# Designing a nanobody against a saposin B-type protein

The target is a saposin B-type domain-containing protein from *Diabrotica balteata*.

Target sequence: MKTTLFLAVLACVGLTVYGQKNDFFCDTCVSFATAIQNFVKEEIPLDQVEKDAQALCDLLPGDLKTFCEKDLLPEVEKIYNAVSSTSPQEICQDLELC

Starting nanobody, numbered sequentially along the chain: QVQLQESGGGLVQSGGSLRLSCAASRNIRPFLMVGWYRQAPGNQRELVASISIEGIAHYVDSVKGRFTISRDIAENTVYLQMNSLNPEDTAVYYCKGLALIDKPLYSYWGKGTQVTVSS

Folding the sequences together gives this model.
């Protein structure tokens, strides 16, 4: 008796996200990580990037500045080490901000 | 040495529009981020909008839907399109750019341009 093959159709449920406030945090994270990526491209050492990163937060309005200072600045080393092999978008997804 | 120059300010009636420009020398690298600030009489200078080198824009709530920041990377110029202006938008507007020139990161301010919105 031939065993009937059951095809489990794994429907990948596309996560559709609209109008969430984390879009602002995601965008802010991507802007920040992209700036760090440019530091790495210019061969700026980590200790200098850590000193300069506050200036990136200072160009963000209101609550986004606070978010940058509290949630992004502590991650500068992680982002710095990741941007040569991982896109800013993917890094921010890994940080659970996108 | 590096100087930002704002232009496009002036007097406009309430409900009107202005487009501000912030230009730098084309011989320098594009700014990593550029912000527009404003300072009304008796107030501190405050951020209004910013844009990253990738074109990601951020706005304060009071200008969302009325102001649009944009940039032209090739011309090293940033614009602020201001629509539906009201008297509360009256201020000196400044641009600030962050750039990597000879390491480390430097910030550069323009001299400001007056925007006056009459009722």
């Amino acid at each position: 008796m031939k065993t009937t093959l059951f095809l489990a159709v794994l429907a990948c449920v596309g996560l559709t996200v609209y109008g969430q406030k984390n879009d602002f945090f995601c965008d802010t994270c991507v802007s920040f990580a992209t700036a760090i990526q440019n530091f790495v491209k210019e061969e700026i050492p980590l200790d200098q990037v850590e000193k300069d990163a506050q200036a990136l937060c200072d160009l963000l309005p209101g609550d986004l500045k606070t978010f940058c200072e509290k949630d992004l600045l502590p991650e500068v080393e992680k982002i710095y080490n990741a941007v040569s092999s991982t896109s800013p978008q993917e890094i921010c997804q890994d940080l659970e901000l996108c | 040495q590096v100087q930002l120059q704002e232009s496009g300010g002036g007097l406009v009636q309430s409900g009107g529009s202005l487009r501000l420009s912030c230009a730098a020398s084309r011989n320098i690298r594009p700014f990593l981020m550029v912000g527009w600030y404003r300072q009304a009489p008796g107030n501190q200078r405050e951020l209004v909008a910013s844009i990253s080198i990738e074109g990601i824009a951020h706005y304060v709530d009071s200008v969302k839907g009325r102001f649009t920041i944009s940039r032209d990377i090739a011309e090293n110029t940033v614009y602020l399109q201001m629509n539906s202006l009201n008297p509360e938008d009256t201020a000196v507007y400044y641009c600030k750019g962050l750039a990597l020139i000879d390491k480390p990161l430097y910030s550069y301010w323009g001299k400001g341009t007056q925007v006056t919105v009459s009722s």

All structures and binding changes here are computed predictions, unconfirmed by measurement.

## CDR2 and the loops on either side

Does the binder mutant carrying Ser50 to Ile, Ile56 to Val and Leu100 to Val bind less or more avidly than the starting design?

Result: Far less avidly, by prediction, so the start remains the incumbent, the best design so far. No reliable pose emerges. Isoleucine cannot reproduce Ser50's hydrogen bond to the backbone of target Leu59, and the valines shorten hydrophobic side chains that touched the target. Any of these could matter.

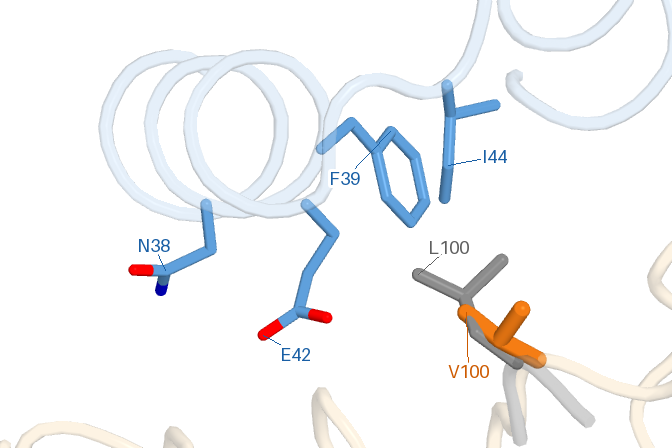
Binder Leu100 to Val near target Asn38, Phe39, Glu42 and Ile44, with the old side chain gray, the new one orange and target residues blue. Throughout, dashed lines are the polar contacts of just the one model drawn; the text counts only contacts that most of the models share.

How would you describe the impact of Ser52 to Phe, Ile56 to Leu and His58 to Asn on binding?

Result: Strongly positive, the prediction says, and this mutant becomes the incumbent. Ser52 only grazed target Ser31, whereas Phe52 rests against Ser31 and Leu60, plausibly covering exposed hydrophobic surface. Binder Leu56 keeps target Asp27 and trades Val30 for Ser31, while Asn58 keeps target Pro61 and Leu64 but leaves Leu60. The substitutions share the credit.

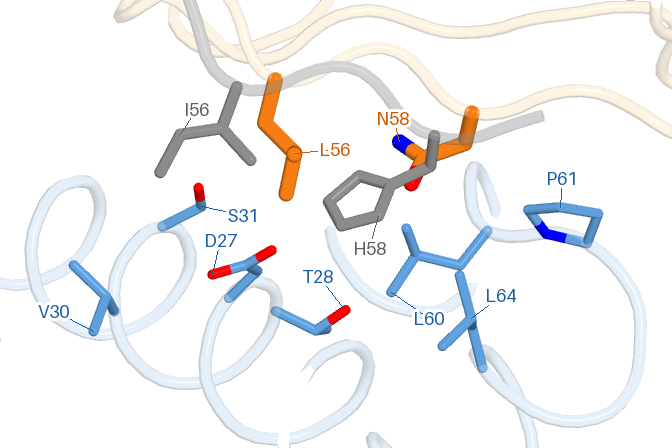
Binder His58 to Asn and Ile56 to Leu near target Asp27, Ser31, Leu60, Pro61 and Leu64.

Claim: the mutant with Arg29 to Gln, Asn58 to Lys and Leu105 to Tyr binds better than the incumbent. Agree or disagree?

Result: Disagree; it is predicted to bind worse and is dropped. Lys58 gains a salt bridge with target Asp27, but neutral Gln29 gives up the one with Glu42. Tyr105 loses both the contact with target Phe39 and the backbone hydrogen bond to Asp52. The new charge pair apparently cannot cover these losses.

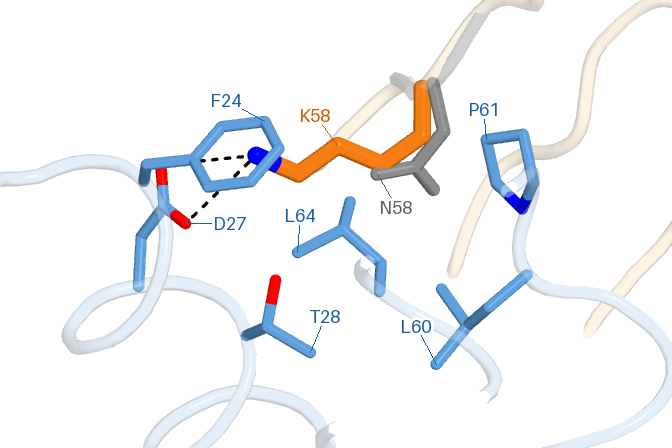
Binder Asn58 to Lys near target Asp27, Pro61 and Leu64.

If you tried Arg29 to Asp and Ser50 to Glu in the binder, what would you anticipate?

Result: A steep predicted decline, leaving the incumbent in place. The model finds no convincing complex. Asp29 would put a negative charge where arginine paired with target Glu42, and Glu50 would put another against hydrophobic target Leu59, whose backbone the serine bonded.

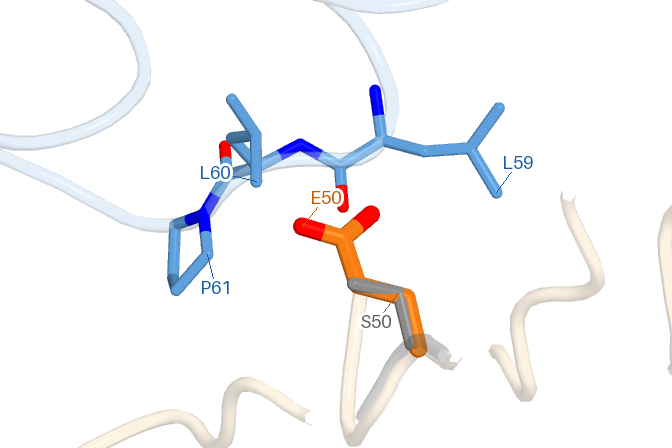
Binder Ser50 to Glu, laid onto the earlier design's pose, near target Leu59, Leu60 and Pro61.

Which direction does affinity move with Leu100 to Trp and Leu105 to Arg?

Result: Sharply downward in the prediction, so neither is kept. The binding pose becomes uncertain. Both leucines lay against target Phe39. Tryptophan may be too bulky there, and arginine, though it could pair with target Asp52, is a poor substitute for a compact hydrophobic group.

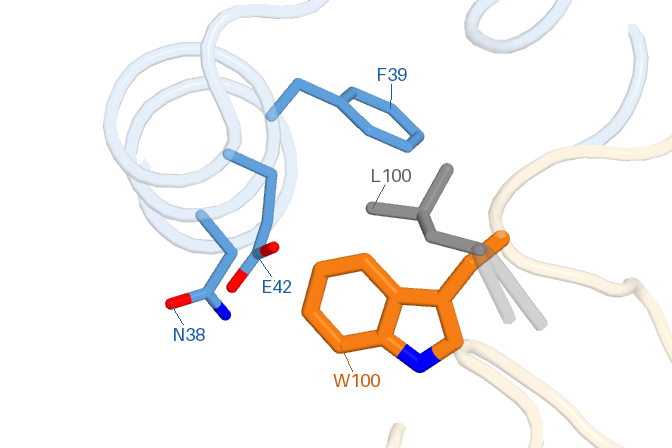
Binder Leu100 to Trp near target Asn38, Phe39 and Glu42.

How do Met33 to Gly and Glu54 to Asp alter the interaction with the target?

Result: The predicted interaction is enhanced, and this mutant is the new incumbent. Gly33 gives up nearly all of methionine's contact with target Leu56, Leu59 and Leu60, but binder Phe52 now reaches target Leu56 and Leu59, suggesting that the ring uses the vacated space. The shorter Asp54 keeps the hydrogen bond to target Ser31 and also touches Thr34.

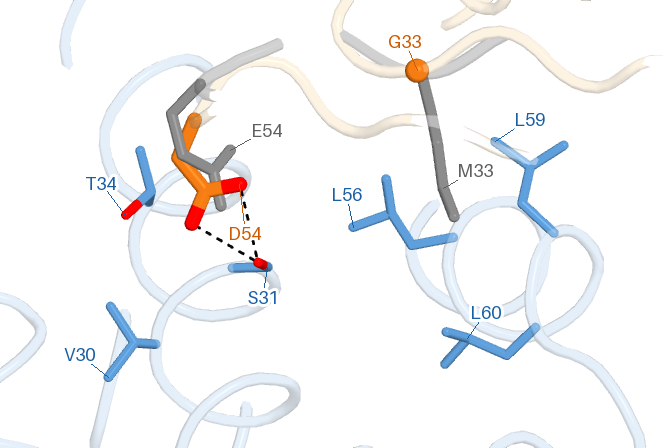
Binder Glu54 to Asp and Met33 to Gly near target Ser31, Thr34, Leu56, Leu59 and Leu60.

Does the mutant with Ser50 to Asp, Phe52 to Asn and Asn58 to Tyr bind less or more avidly than the incumbent?

Result: Much less avidly, as modelled, and it is discarded. No pose is dependable, so the reasons are guesses. Asp50 and Asn52 would offer charged and polar groups to the target's leucine patch, which the phenylalanine covered, while Tyr58 would add bulk beside target Pro61.

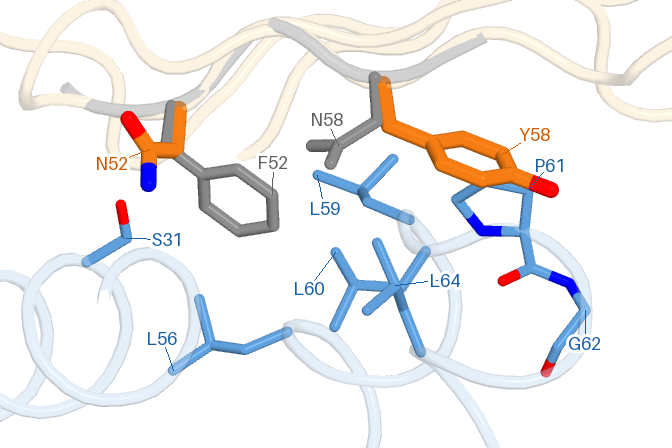
Binder Phe52 to Asn and Asn58 to Tyr, laid onto the earlier design's pose, near target Ser31, Leu56, Leu59, Leu60 and Pro61.

## CDR3 and the target's helical face

What impact do Leu98 to Tyr and Leu105 to Met have on binding?

Result: A negative one, by prediction; the incumbent stands. Met105 preserves the leucine's contacts with target Phe39 and Asp52. Tyr98 keeps target Ala55 and Leu59 but loses Leu56, and binder Tyr37 slips off target Leu59. A flat ring may fit among these helical residues less snugly than leucine.

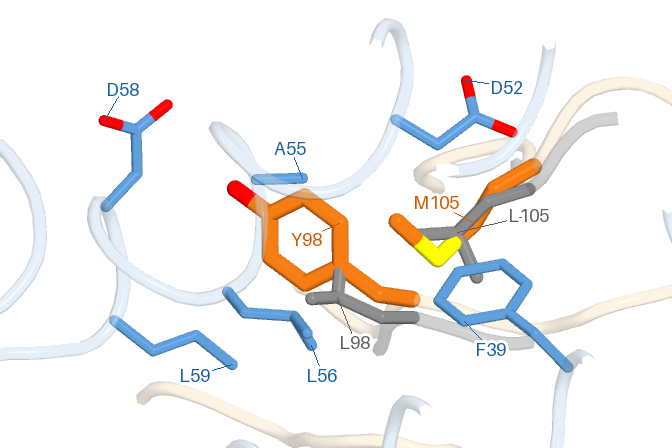
Binder Leu105 to Met and Leu98 to Tyr near target Phe39, Asp52, Ala55, Leu56 and Leu59.

Claim: Asp54 to Glu, Leu56 to Tyr and Leu98 to Val together make a better binder. Agree or disagree?

Result: Disagree; predicted binding is far worse, and none is kept. Tyr56 adds hydrogen bonds to target Thr28 and the Phe24 backbone. However, Glu54 loses target Thr34, and the shorter Val98 no longer reaches target Leu56. Extra hydrogen bonds do not guarantee a better fit.

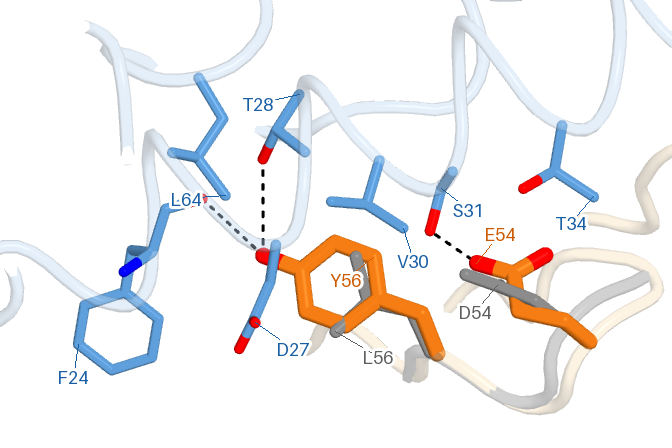
Binder Leu56 to Tyr and Asp54 to Glu near target Phe24, Asp27, Thr28, Ser31 and Thr34.

If you tried only Asp54 to Glu and Leu56 to Tyr, what would you anticipate?

Result: A predicted decline, so the incumbent stays. Glu54 again misses target Thr34, and Tyr56 touches target Thr28 without forming those hydrogen bonds. This mutant differs from the previous one only in retaining Leu98, so the milder loss suggests that valine there was itself costly.

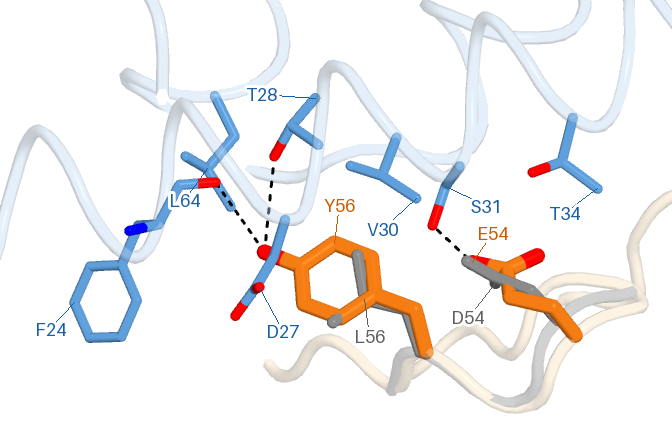
Binder Leu56 to Tyr and Asp54 to Glu near target Asp27, Thr28, Ser31 and Thr34.

Which way does affinity move with Gly33 to Val and Leu100 to Arg?

Result: Downward, as computed, and both are dropped. Arg100 gains a salt bridge with target Glu42 and a contact with Ile44. Val33 settles against target Leu59, but binder Phe52 and Tyr37 both lose that residue. A side chain at position 33 may compete with the phenylalanine for room.

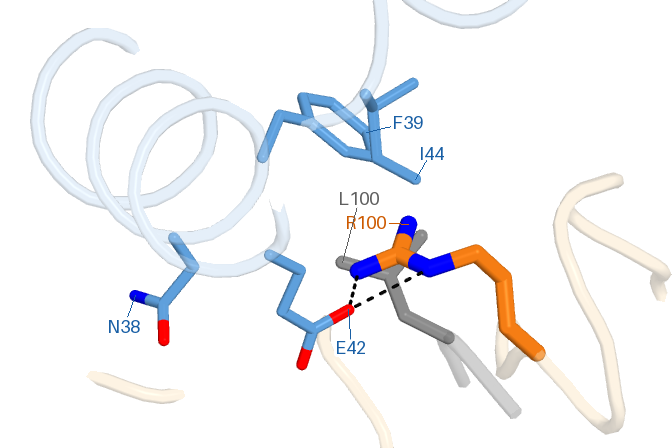
Binder Leu100 to Arg near target Phe39, Glu42 and Ile44.

How do Leu32 to Trp and Leu105 to Tyr alter the interaction?

Result: The predicted interaction is greatly diminished, so the incumbent is unchanged. Trp32 keeps target Phe39 but loses Asn38, and Tyr105 makes no lasting contact where leucine met target Phe39 and Asp52. The surface around Phe39 seems to accommodate leucines better than large rings.

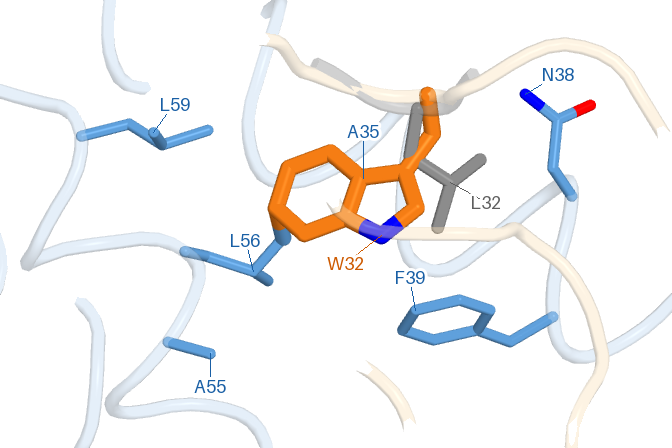
Binder Leu32 to Trp near target Ala35, Asn38 and Phe39.

Does the mutant with Pro30 to Ser and Pro104 to Arg bind less or more avidly than the incumbent?

Result: More avidly, by prediction, and it takes over as incumbent. Direct contacts explain little: position 30 has no steady partner before or after, and Arg104 only brushes target Ile44, where proline touched Gln48. Removing the rigid prolines may let the loops resettle. Binder Leu32 gains target Leu56, Leu100 regains target Asn38, and Lys103 pairs with target Glu43, although Arg29's salt bridge and Leu105's backbone hydrogen bond disappear.

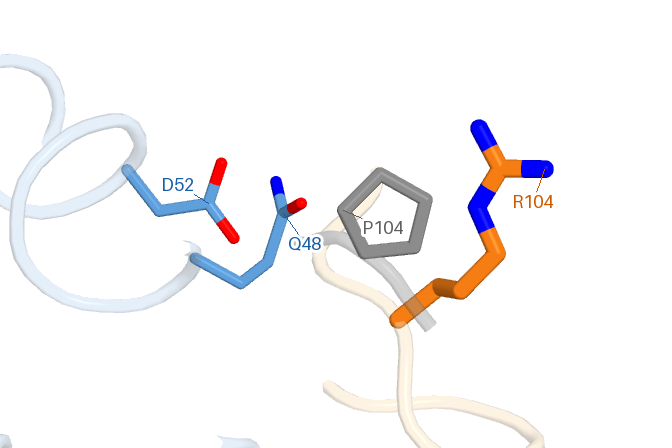
Binder Pro104 to Arg near target Gln48 and Asp52.

## CDR2 between target Ser31 and Leu59

How would you describe the impact of Ser50 to Thr and Asp54 to His?

Result: Strongly negative in the prediction, and neither is kept. Both preserve their hydrogen bonds, to the target's Leu59 backbone and Ser31 respectively. His54 trades target Thr34 for Val30, and neighbors lose contacts: binder Leu47 with target Leu59, binder Phe52 with target Leu56, and binder Leu56 with target Ser31. The added bulk may shift the loop.

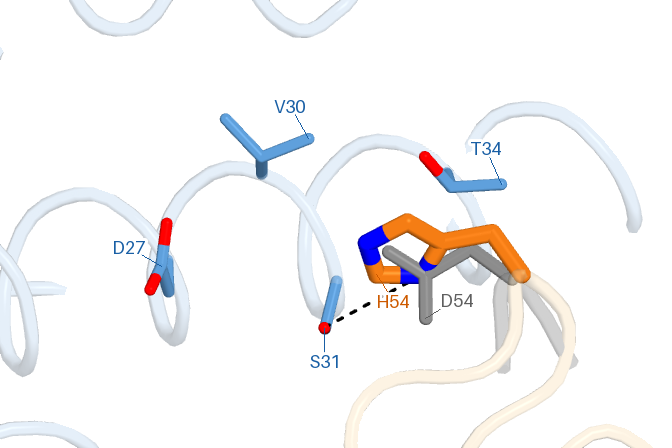
Binder Asp54 to His near target Val30, Ser31 and Thr34.

Claim: Ser50 to Pro with Tyr59 to His improves on the incumbent. Agree or disagree?

Result: Disagree; it is predicted to bind worse and is set aside. Pro50 still touches target Leu59 but cannot donate a hydrogen bond to its backbone, and binder Phe52 loses target Leu56. Binder position 59 only skims target Pro61 either way, making the proline substitution the likelier cause.

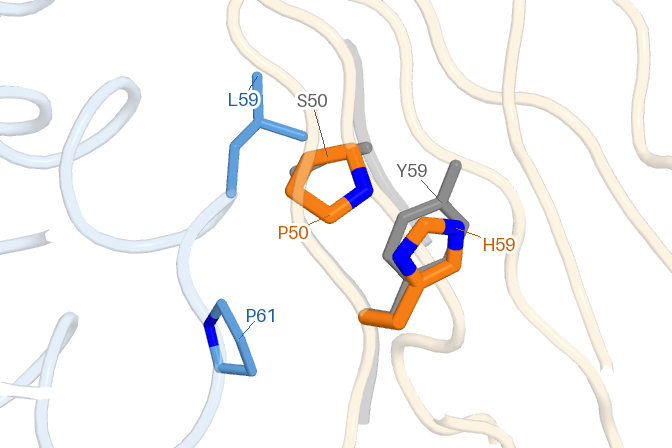
Binder Ser50 to Pro and Tyr59 to His near target Leu59 and Pro61.

If you tried Phe52 to Leu, Ile53 to Tyr and Leu105 to Glu, what would you anticipate?

Result: A large predicted decline; the incumbent holds. Leu52 retains only target Leu59 from the patch that the ring covered. Glu105 leaves target Phe39 and sits near Asp52, where like charges should repel. Tyr53 adds a hydrogen bond to target Asn38, but binder Leu32 and Leu100 lose their contacts with that residue.

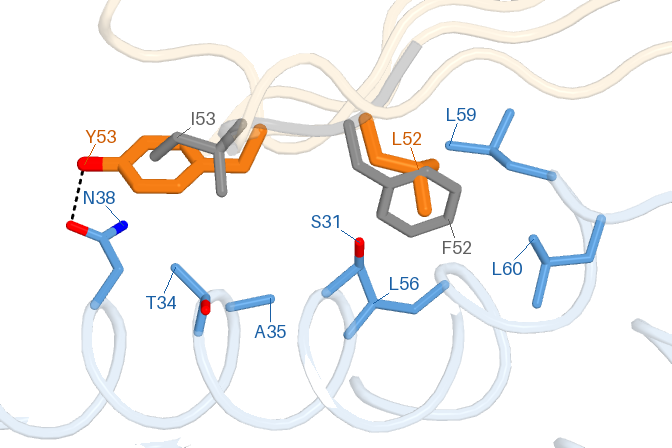
Binder Phe52 to Leu and Ile53 to Tyr near target Ser31, Thr34, Asn38, Leu56, Leu59 and Leu60.

Which direction does affinity move with Phe52 to Thr, Ile53 to Ser and Ala99 to Pro?

Result: Downward, as modelled, so these are dropped too. Thr52 forms a hydrogen bond to target Ser31 but abandons the leucine patch, and Ser53 loses target Thr34. Position 99 makes no steady contact in either form, though its neighbor Leu98 loses target Leu56. Reduced hydrophobic cover is a plausible cause.

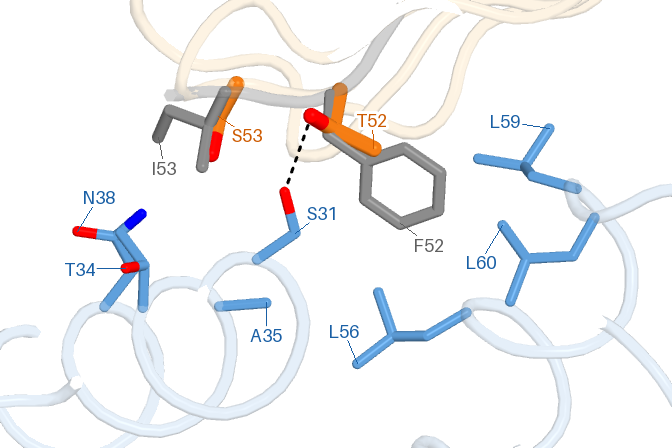
Binder Phe52 to Thr and Ile53 to Ser near target Ser31, Thr34, Asn38, Leu56, Leu59 and Leu60.

## The whole interface

The best design carries Pro30 to Ser, Met33 to Gly, Ser52 to Phe, Glu54 to Asp, Ile56 to Leu, His58 to Asn and Pro104 to Arg. It is predicted to bind far better than the start, with a confidently modelled interface.

Final sequence: QVQLQESGGGLVQSGGSLRLSCAASRNIRSFLGVGWYRQAPGNQRELVASIFIDGLANYVDSVKGRFTISRDIAENTVYLQMNSLNPEDTAVYYCKGLALIDKRLYSYWGKGTQVTVSS

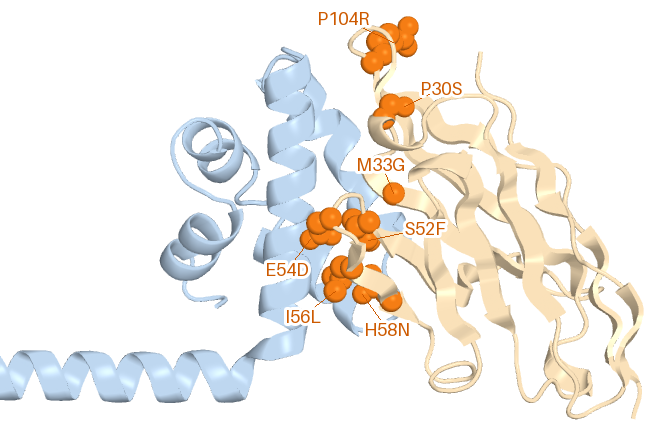
The final complex, with the target pale blue, the binder pale orange and side chains that differ from the start as orange spheres.

The predictions favor hydrophobic cover over the target's Leu56, Leu59 and Leu60. The binder supplies it with an aromatic ring at position 52, apparently given room by Gly33, and with Leu98 and the framework's Tyr37 and Leu47. Around target Phe39, they favor leucine at binder positions 32, 100 and 105.

The favored polar partners are small: binder Ser50 for the target's Leu59 backbone, and Asp54 for target Ser31. Every mutant that replaced Ser50 fared worse, though each carried other substitutions. At the edges, binder Ile53 meets target Thr34, binder Leu56 meets target Asp27 and Ser31, Asn58 meets target Pro61, and Lys103 pairs with target Glu43. Removing the prolines at binder positions 30 and 104 is favored as a pair.

The predictions argue against large rings around target Phe39, acidic side chains facing target Leu59 or Asp52, and giving up hydrophobic fit to gain a hydrogen bond or salt bridge.